Designing a minibinder for a phosphotyrosine protein phosphatase I domain-containing protein

The target is a phosphotyrosine protein phosphatase I domain-containing protein from Thermodesulfobacteriota.

Target sequence: MFQKLRSDLVKELNPIRLLLVNANGFSLNGVGPSLNHRLNGNQIELLRDSGVECVAFSGAKSEEISSVAENLGIELHEAVSDIKPFYAKTKSELSLSDHEIAFICRDYTDLPIMKNITFTAVTPDAPLAVKSESYYAAYGIGSHAVREIASLILKSKRYPNGWSE

Starting binder sequence: SDPDKELMEALDAYAKDPEGALESIRERIRRDPGLREALKKYLRDVIFAAAVIVELYGELGDEEGAQEAYENAQRDLRVAREFLARLEAD

The predicted pose of the binder on its target:
Amino acid sequence: MFQKLRSDLVKELNPIRLLLVNANGFSLNGVGPSLNHRLNGNQIELLRDSGVECVAFSGAKSEEISSVAENLGIELHEAVSDIKPFYAKTKSELSLSDHEIAFICRDYTDLPIMKNITFTAVTPDAPLAVKSESYYAAYGIGSHAVREIASLILKSKRYPNGWSE
Amino acid sequence: SDPDKELMEALDAYAKDPEGALESIRERIRRDPGLREALKKYLRDVIFAAAVIVELYGELGDEEGAQEAYENAQRDLRVAREFLARLEAD
């Protein structure tokens, strides 16, 4: 029905320095002709320009997943079987704390780290148990969810004192 | 934390049955006046998020899945704006 919003959306998005993405939902079916121009003003490129890294991971190797990640211009780590050590390593390498991370969640295997992260976005195709633990319900799936959350982060940094028209 | 749960339930109830939900919500506000301001703030946040999403998916146009997300976000934006306007008129 309605997306799951919390009362301090801007406050929770403003400190984000990493967009972490479960890429298992990536699909070429959501890639249309207009996406061929995304590299000219891509939200992911804008995120990097604003100091926000974007890192994706998948459980298995897949040419479809890697093609979508390449088209988005995001770093992909394949064959991640245990998310906890991957997350700890990623935080350490980037010198981040949990509240500086936005996590796009999709699978039961994401649950072990979701409690640690304030801004967890779940896609519509996620299981109910994962949705129940999330902070934000995305409208899009796969690559669309990535651009959706990136857009929200960018807006939060442009209006750090709150939303205005 | 679940301070937002009551607010989310109120918006969902309004979306399903605006008149019935308003009658119930107005009664609850009489018993807890702070609920009105909390709900208005929540709706402003929903409106902002939905507006950002409508802009994004409107630009994506024909892409598979983008149209459904666009329509869903437009609906949520319209409903949240209407609900806020009715609360402010009280």

Every structure and every effect on binding described here comes from computation, not experiment.

In the starting binder, Met8 in helix 1 touches target Lys4, and Ala73 in helix 4 touches target Tyr139. Do M8E and A73W make a stronger or weaker binder? Far weaker, by prediction. Both contacts survive and Trp73 reaches target Gln3, but binder Asn72 loses Tyr139. The bulky indole may crowd this patch, though either mutation could be responsible.

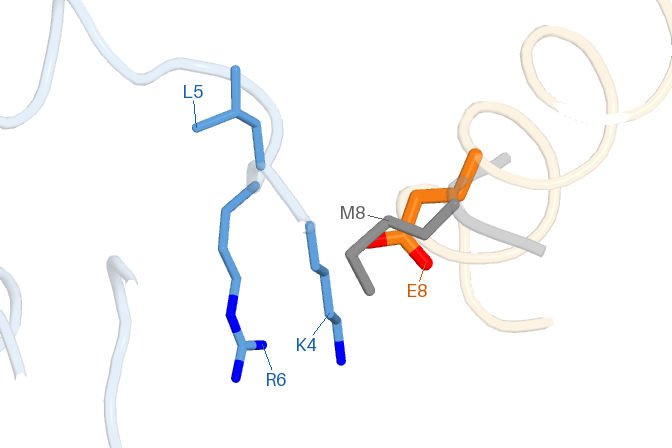
M8E is shown near target Lys4, Leu5 and Arg6, with the old side chain gray, the new one orange and target residues blue. Dashes in these pictures mark polar contacts in a single prediction; a bond that most other predictions lack is treated as absent in the text.

The binder's loop residue Glu63 hydrogen-bonds to target Ser34 and His144, while Asp76 in helix 4 packs against target Phe2 and Tyr139, hydrogen-bonding to the latter. How would binding shift with E63T and D76Q? It is predicted to weaken. Thr63 only grazes His144, and Gln76 keeps the Tyr139 hydrogen bond without the packing. Either loss might contribute.

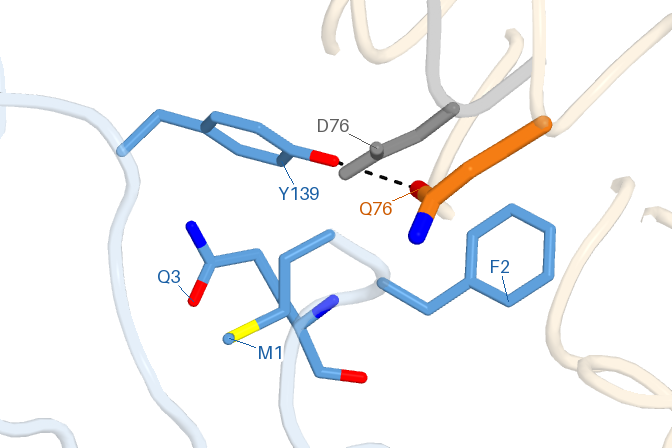
D76Q is shown with target Phe2, Gln3 and Tyr139.

Binder Lys41, in helix 3, forms a salt bridge with target Asp8. Does K41A make association less stable? No, predicted stability is about the same. Ala41 makes no lasting contact, so the bridge seems dispensable. The starting design remains the current lead.

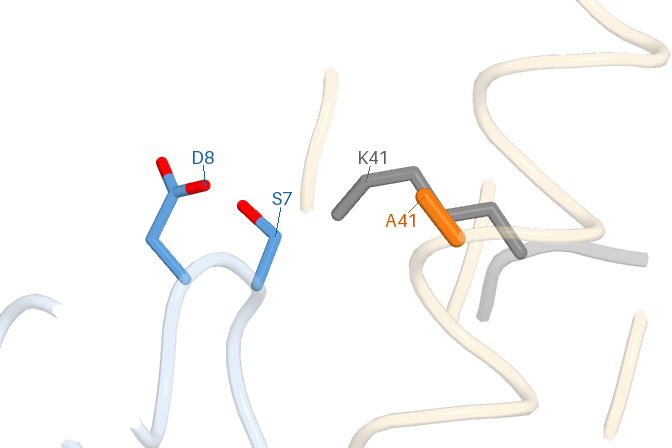
K41A is shown beside target Ser7 and Asp8.

Binder Glu55 in helix 3 brushes target Lys155, and Glu63 touches target Leu35 besides making its hydrogen bonds. Do E55D and E63Q give a stronger or weaker binder? Neither; the prediction is comparable, and they are not kept. Asp55 loses contact and Gln63 retains only Leu35, suggesting that those hydrogen bonds are not essential.

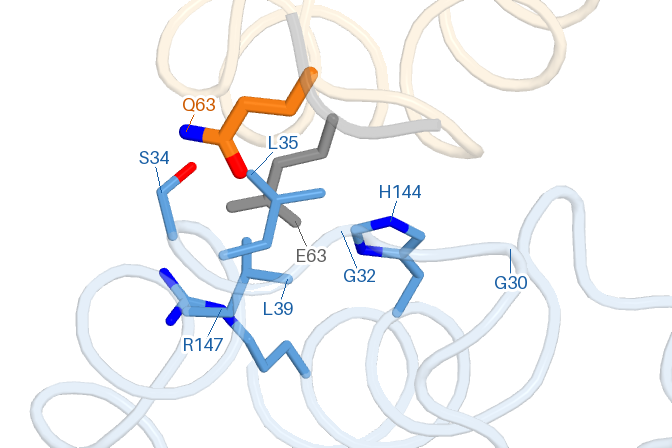
E63Q is shown near target Ser34, Leu35 and His144.

Binder Val52, in helix 3, nestles against Ser151, Leu152 and Lys155 on a target helix, while Lys41 pairs with target Asp8. How would binding respond to K41M and V52K? The model expects it to weaken. Met41 loses the bridge and Lys52 makes only glancing contact. Since losing the bridge was tolerated before, the likelier culprit is a positive charge placed near Lys155 where valine had packed.

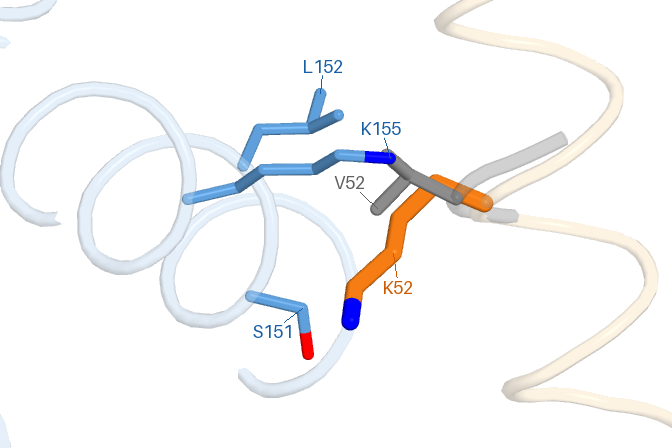
V52K is shown with target Ser151, Leu152 and Lys155.

Do V52M and D76M, changing that same valine and the aspartate bonded to target Tyr139, destabilize association? Yes, modelled stability falls. Met52 loses target Ser151, and Met76 trades Tyr139 for target Gln3. Methionine cannot replace the aspartate's hydrogen bond and may fit less snugly than valine.

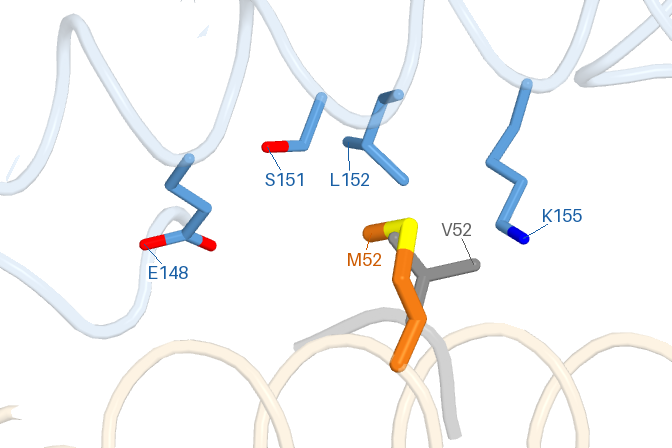
V52M is shown with target Ser151, Leu152 and Lys155.

Binder Leu56 in helix 3 lies against target Arg147 and Glu148, and loop residue Glu64 touches target Asn29. Is the binder stronger or weaker with L56Y and E64L? Stronger, by prediction, and this candidate becomes the current lead. Tyr56 packs on target Gln43 and Arg147 and hydrogen-bonds to target His144, while Leu64 makes only light contact. Tyrosine's ring and hydroxyl plausibly suit this polar surface, though neither mutation is tested alone.

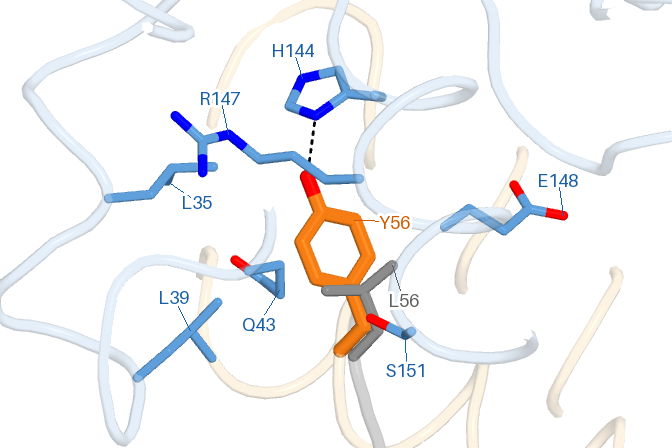
L56Y is shown with target Gln43, His144, Arg147 and Glu148.

In the current lead, Asp4 of helix 1 forms a salt bridge with target Arg6 and hydrogen bonds with target Ser7. How would D4V shift binding? It is predicted to strengthen, so the current lead gains Val4. Valine keeps only packing on Arg6, but binder Met8 gains target Met1 and Phe2, and binder Tyr42 moves its hydrogen bond from the backbone of target Leu5 to that of Gln3. The target's N-terminal stretch may settle better without the aspartate's bonds.

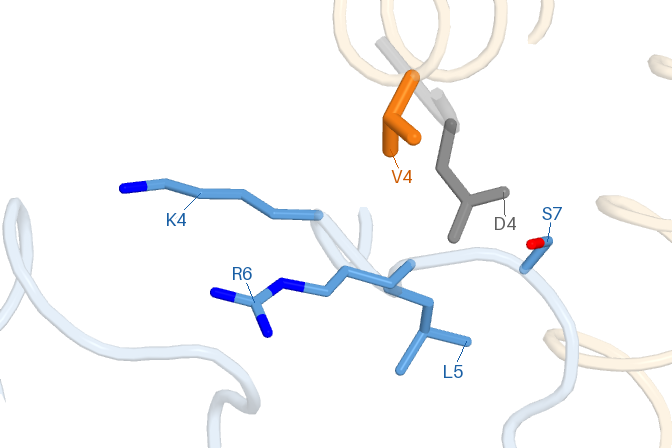
D4V is shown with target Lys4, Leu5, Arg6 and Ser7.

Binder Ala50, in helix 3, only just reaches target Tyr139. Does A50R make association less stable? Yes, computed stability drops. Arg50 gains no firm contact, while binder Met8 and Leu11 lose packing on the target's N-terminal stretch, which the long side chain may disturb.

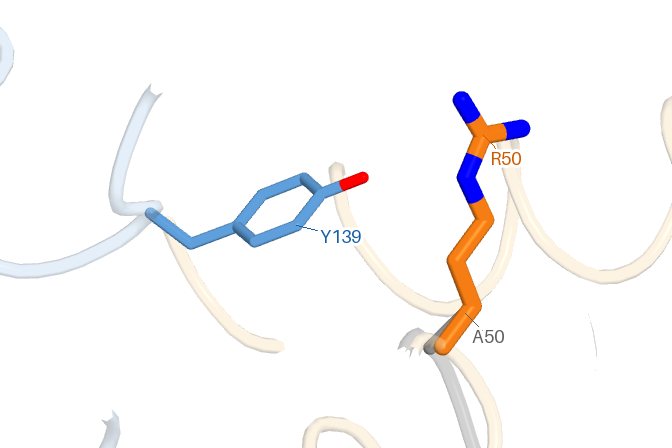
A50R is shown beside target Tyr139.

Binder Phe48, in helix 3, contacts target Val10, Lys155, Gly162 and Trp163, a turn away from the well-packed Val52. Do F48M and V52N make a stronger or weaker binder? Weaker, the model predicts. Both positions lose Lys155, and binder Ile53 loses target Leu152. Asn52 hydrogen-bonds to target Ser151, but a polar amide probably suits the neighboring leucine poorly.

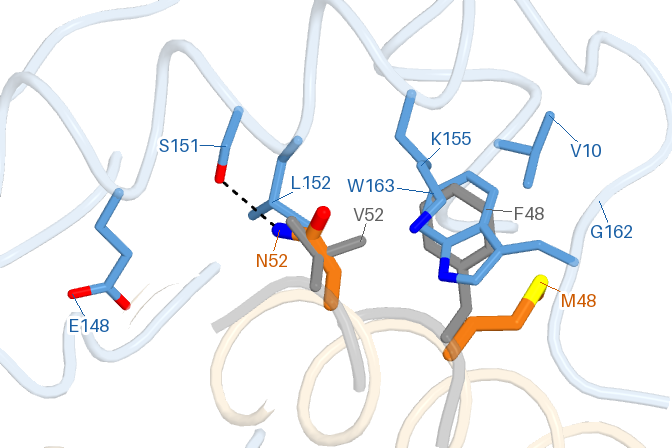
F48M and V52N are shown with target Val10, Ser151, Leu152, Lys155 and Trp163.

How would binding change with A50L, at the alanine that skims target Tyr139? It is expected to weaken. Leu50 packs on target Leu5 and Tyr139, yet binder Met8 loses target Met1 and Phe2. Extra bulk may gain local contact at the expense of the surrounding fit.

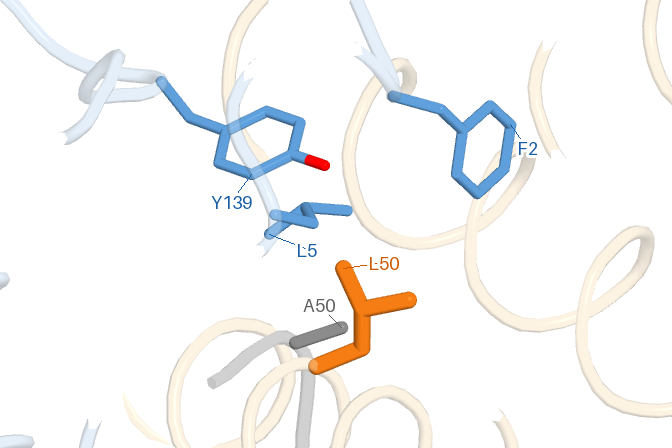
A50L is shown with target Phe2, Leu5 and Tyr139.

The current lead's Phe48 still covers the patch around target Trp163, while Glu63 now only brushes target Leu35 and His144. Do F48R and E63K destabilize association? No, it is predicted to become more stable, and the current lead takes both. Arg48 loses the other contacts but packs on Trp163 and forms hydrogen bonds involving both backbones, while Lys63 makes no lasting contact. Binder Ala49 and Ala51 gain target Tyr136 and Glu165, respectively. Arginine's blend of packing and hydrogen bonding may explain the gain, but the charge reversal at 63 could also contribute.

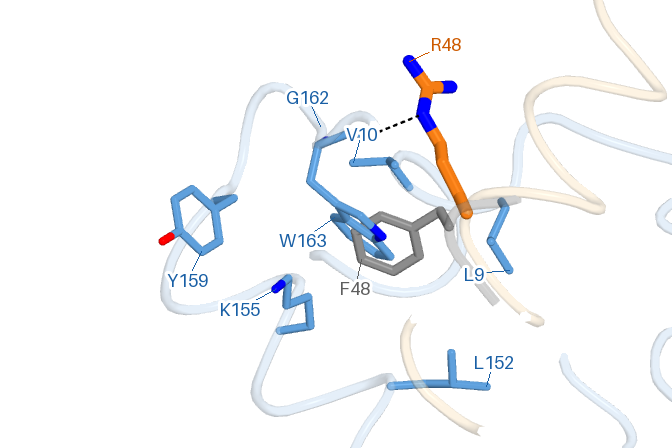
F48R is shown with target Val10, Lys155, Gly162 and Trp163.

Binder Glu59, in helix 3, has no consistent target partner. Does E59Y yield a stronger or weaker binder? Neither; predicted binding is comparable, and the current lead stands. Tyr59 just grazes target Asn40, probably too peripheral a contact to matter.

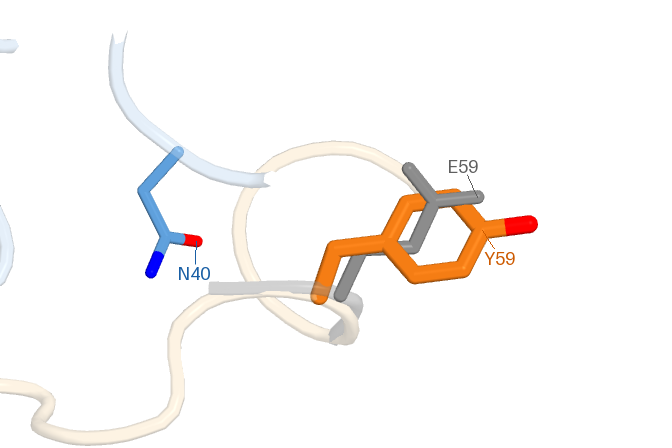
E59Y is shown beside target Asn40.

Binder Asp45, in helix 3, sits near the like-charged target Asp8 while packing on target Leu9 and hydrogen-bonding to its backbone. Ala73 rests against target Tyr139. How would D45V and A73V shift binding? The prediction is that it weakens. Val45 trades Leu9 for target Leu5, and Val73 keeps Tyr139. The lost hydrogen bond may outweigh any relief from repulsion, or valine may be too bulky at 73.

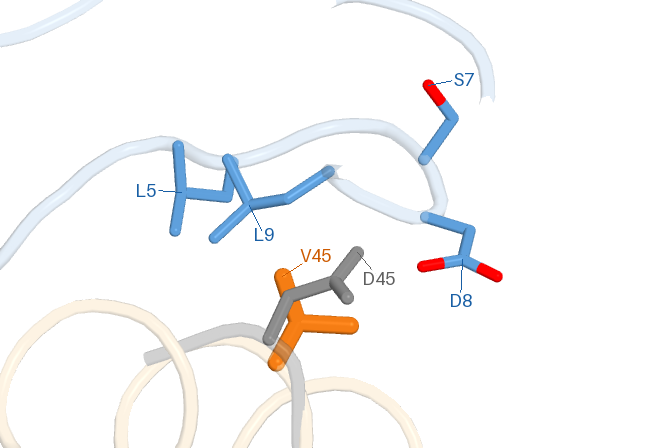
D45V is shown with target Leu5, Asp8 and Leu9.

Does A50M, at the binder alanine lightly touching target Tyr139, make association less stable? Yes, far less stable in the model. Met50 packs on Tyr139, but binder Val4 loses target Arg6 and binder Tyr42 loses target Gln3. As with arginine and leucine, added bulk seems to unsettle the target's N-terminal stretch, though the contacts do not explain why methionine costs most.

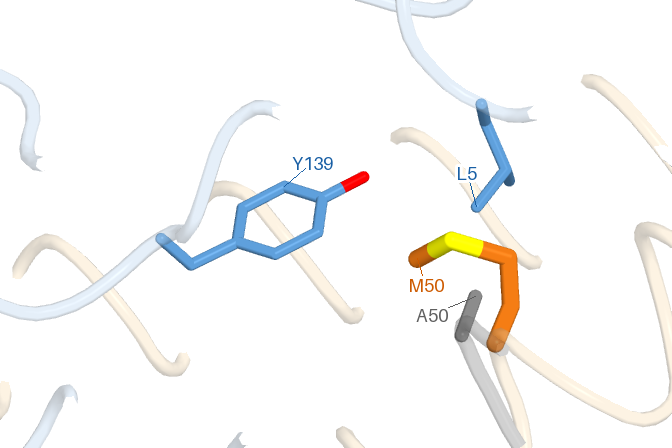
A50M is shown with target Leu5 and Tyr139.

The best design carries D4V, F48R, L56Y, E63K and E64L. It is predicted to bind far better than the starting design, with a confidently modelled interface.

Final binder sequence: SDPVKELMEALDAYAKDPEGALESIRERIRRDPGLREALKKYLRDVIRAAAVIVEYYGELGDKLGAQEAYENAQRDLRVAREFLARLEAD

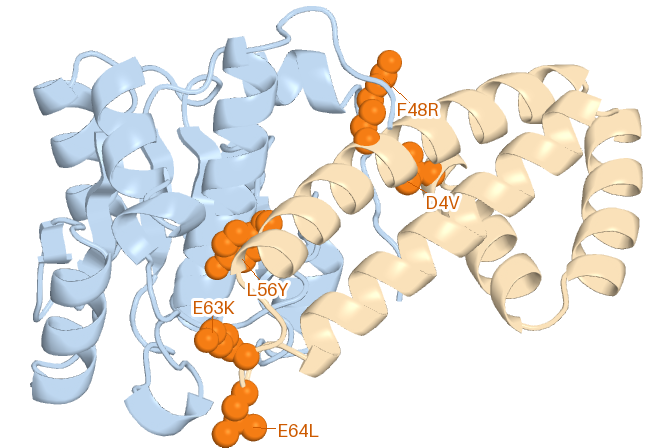
The final complex shows the target in pale blue and the binder in pale orange, with side chains that differ from the start as orange spheres.

For this target, the predictions favor a binder whose helix 3 carries compact hydrophobic residues, Val52 and Ile53, against target Leu152. Tyrosines at binder positions 56 and 57 supply packing and hydrogen bonds around target His144 and Glu148. Binder Arg48 engages target Trp163, and binder Asp45 bonds to the backbone of target Leu9. Binder Val4, Met8 and Tyr42 hold the target's N-terminal stretch, while binder Ala69, Asn72, Ala73 and the hydrogen-bonding Asp76 surround target Tyr139. Binder positions 41 and 59 appear tolerant.

The clearest thing to avoid is a larger side chain at binder position 50. The predictions also discourage longer or polar residues at 52, bulk at 73 and replacing Asp76, although those lessons come only from paired mutations.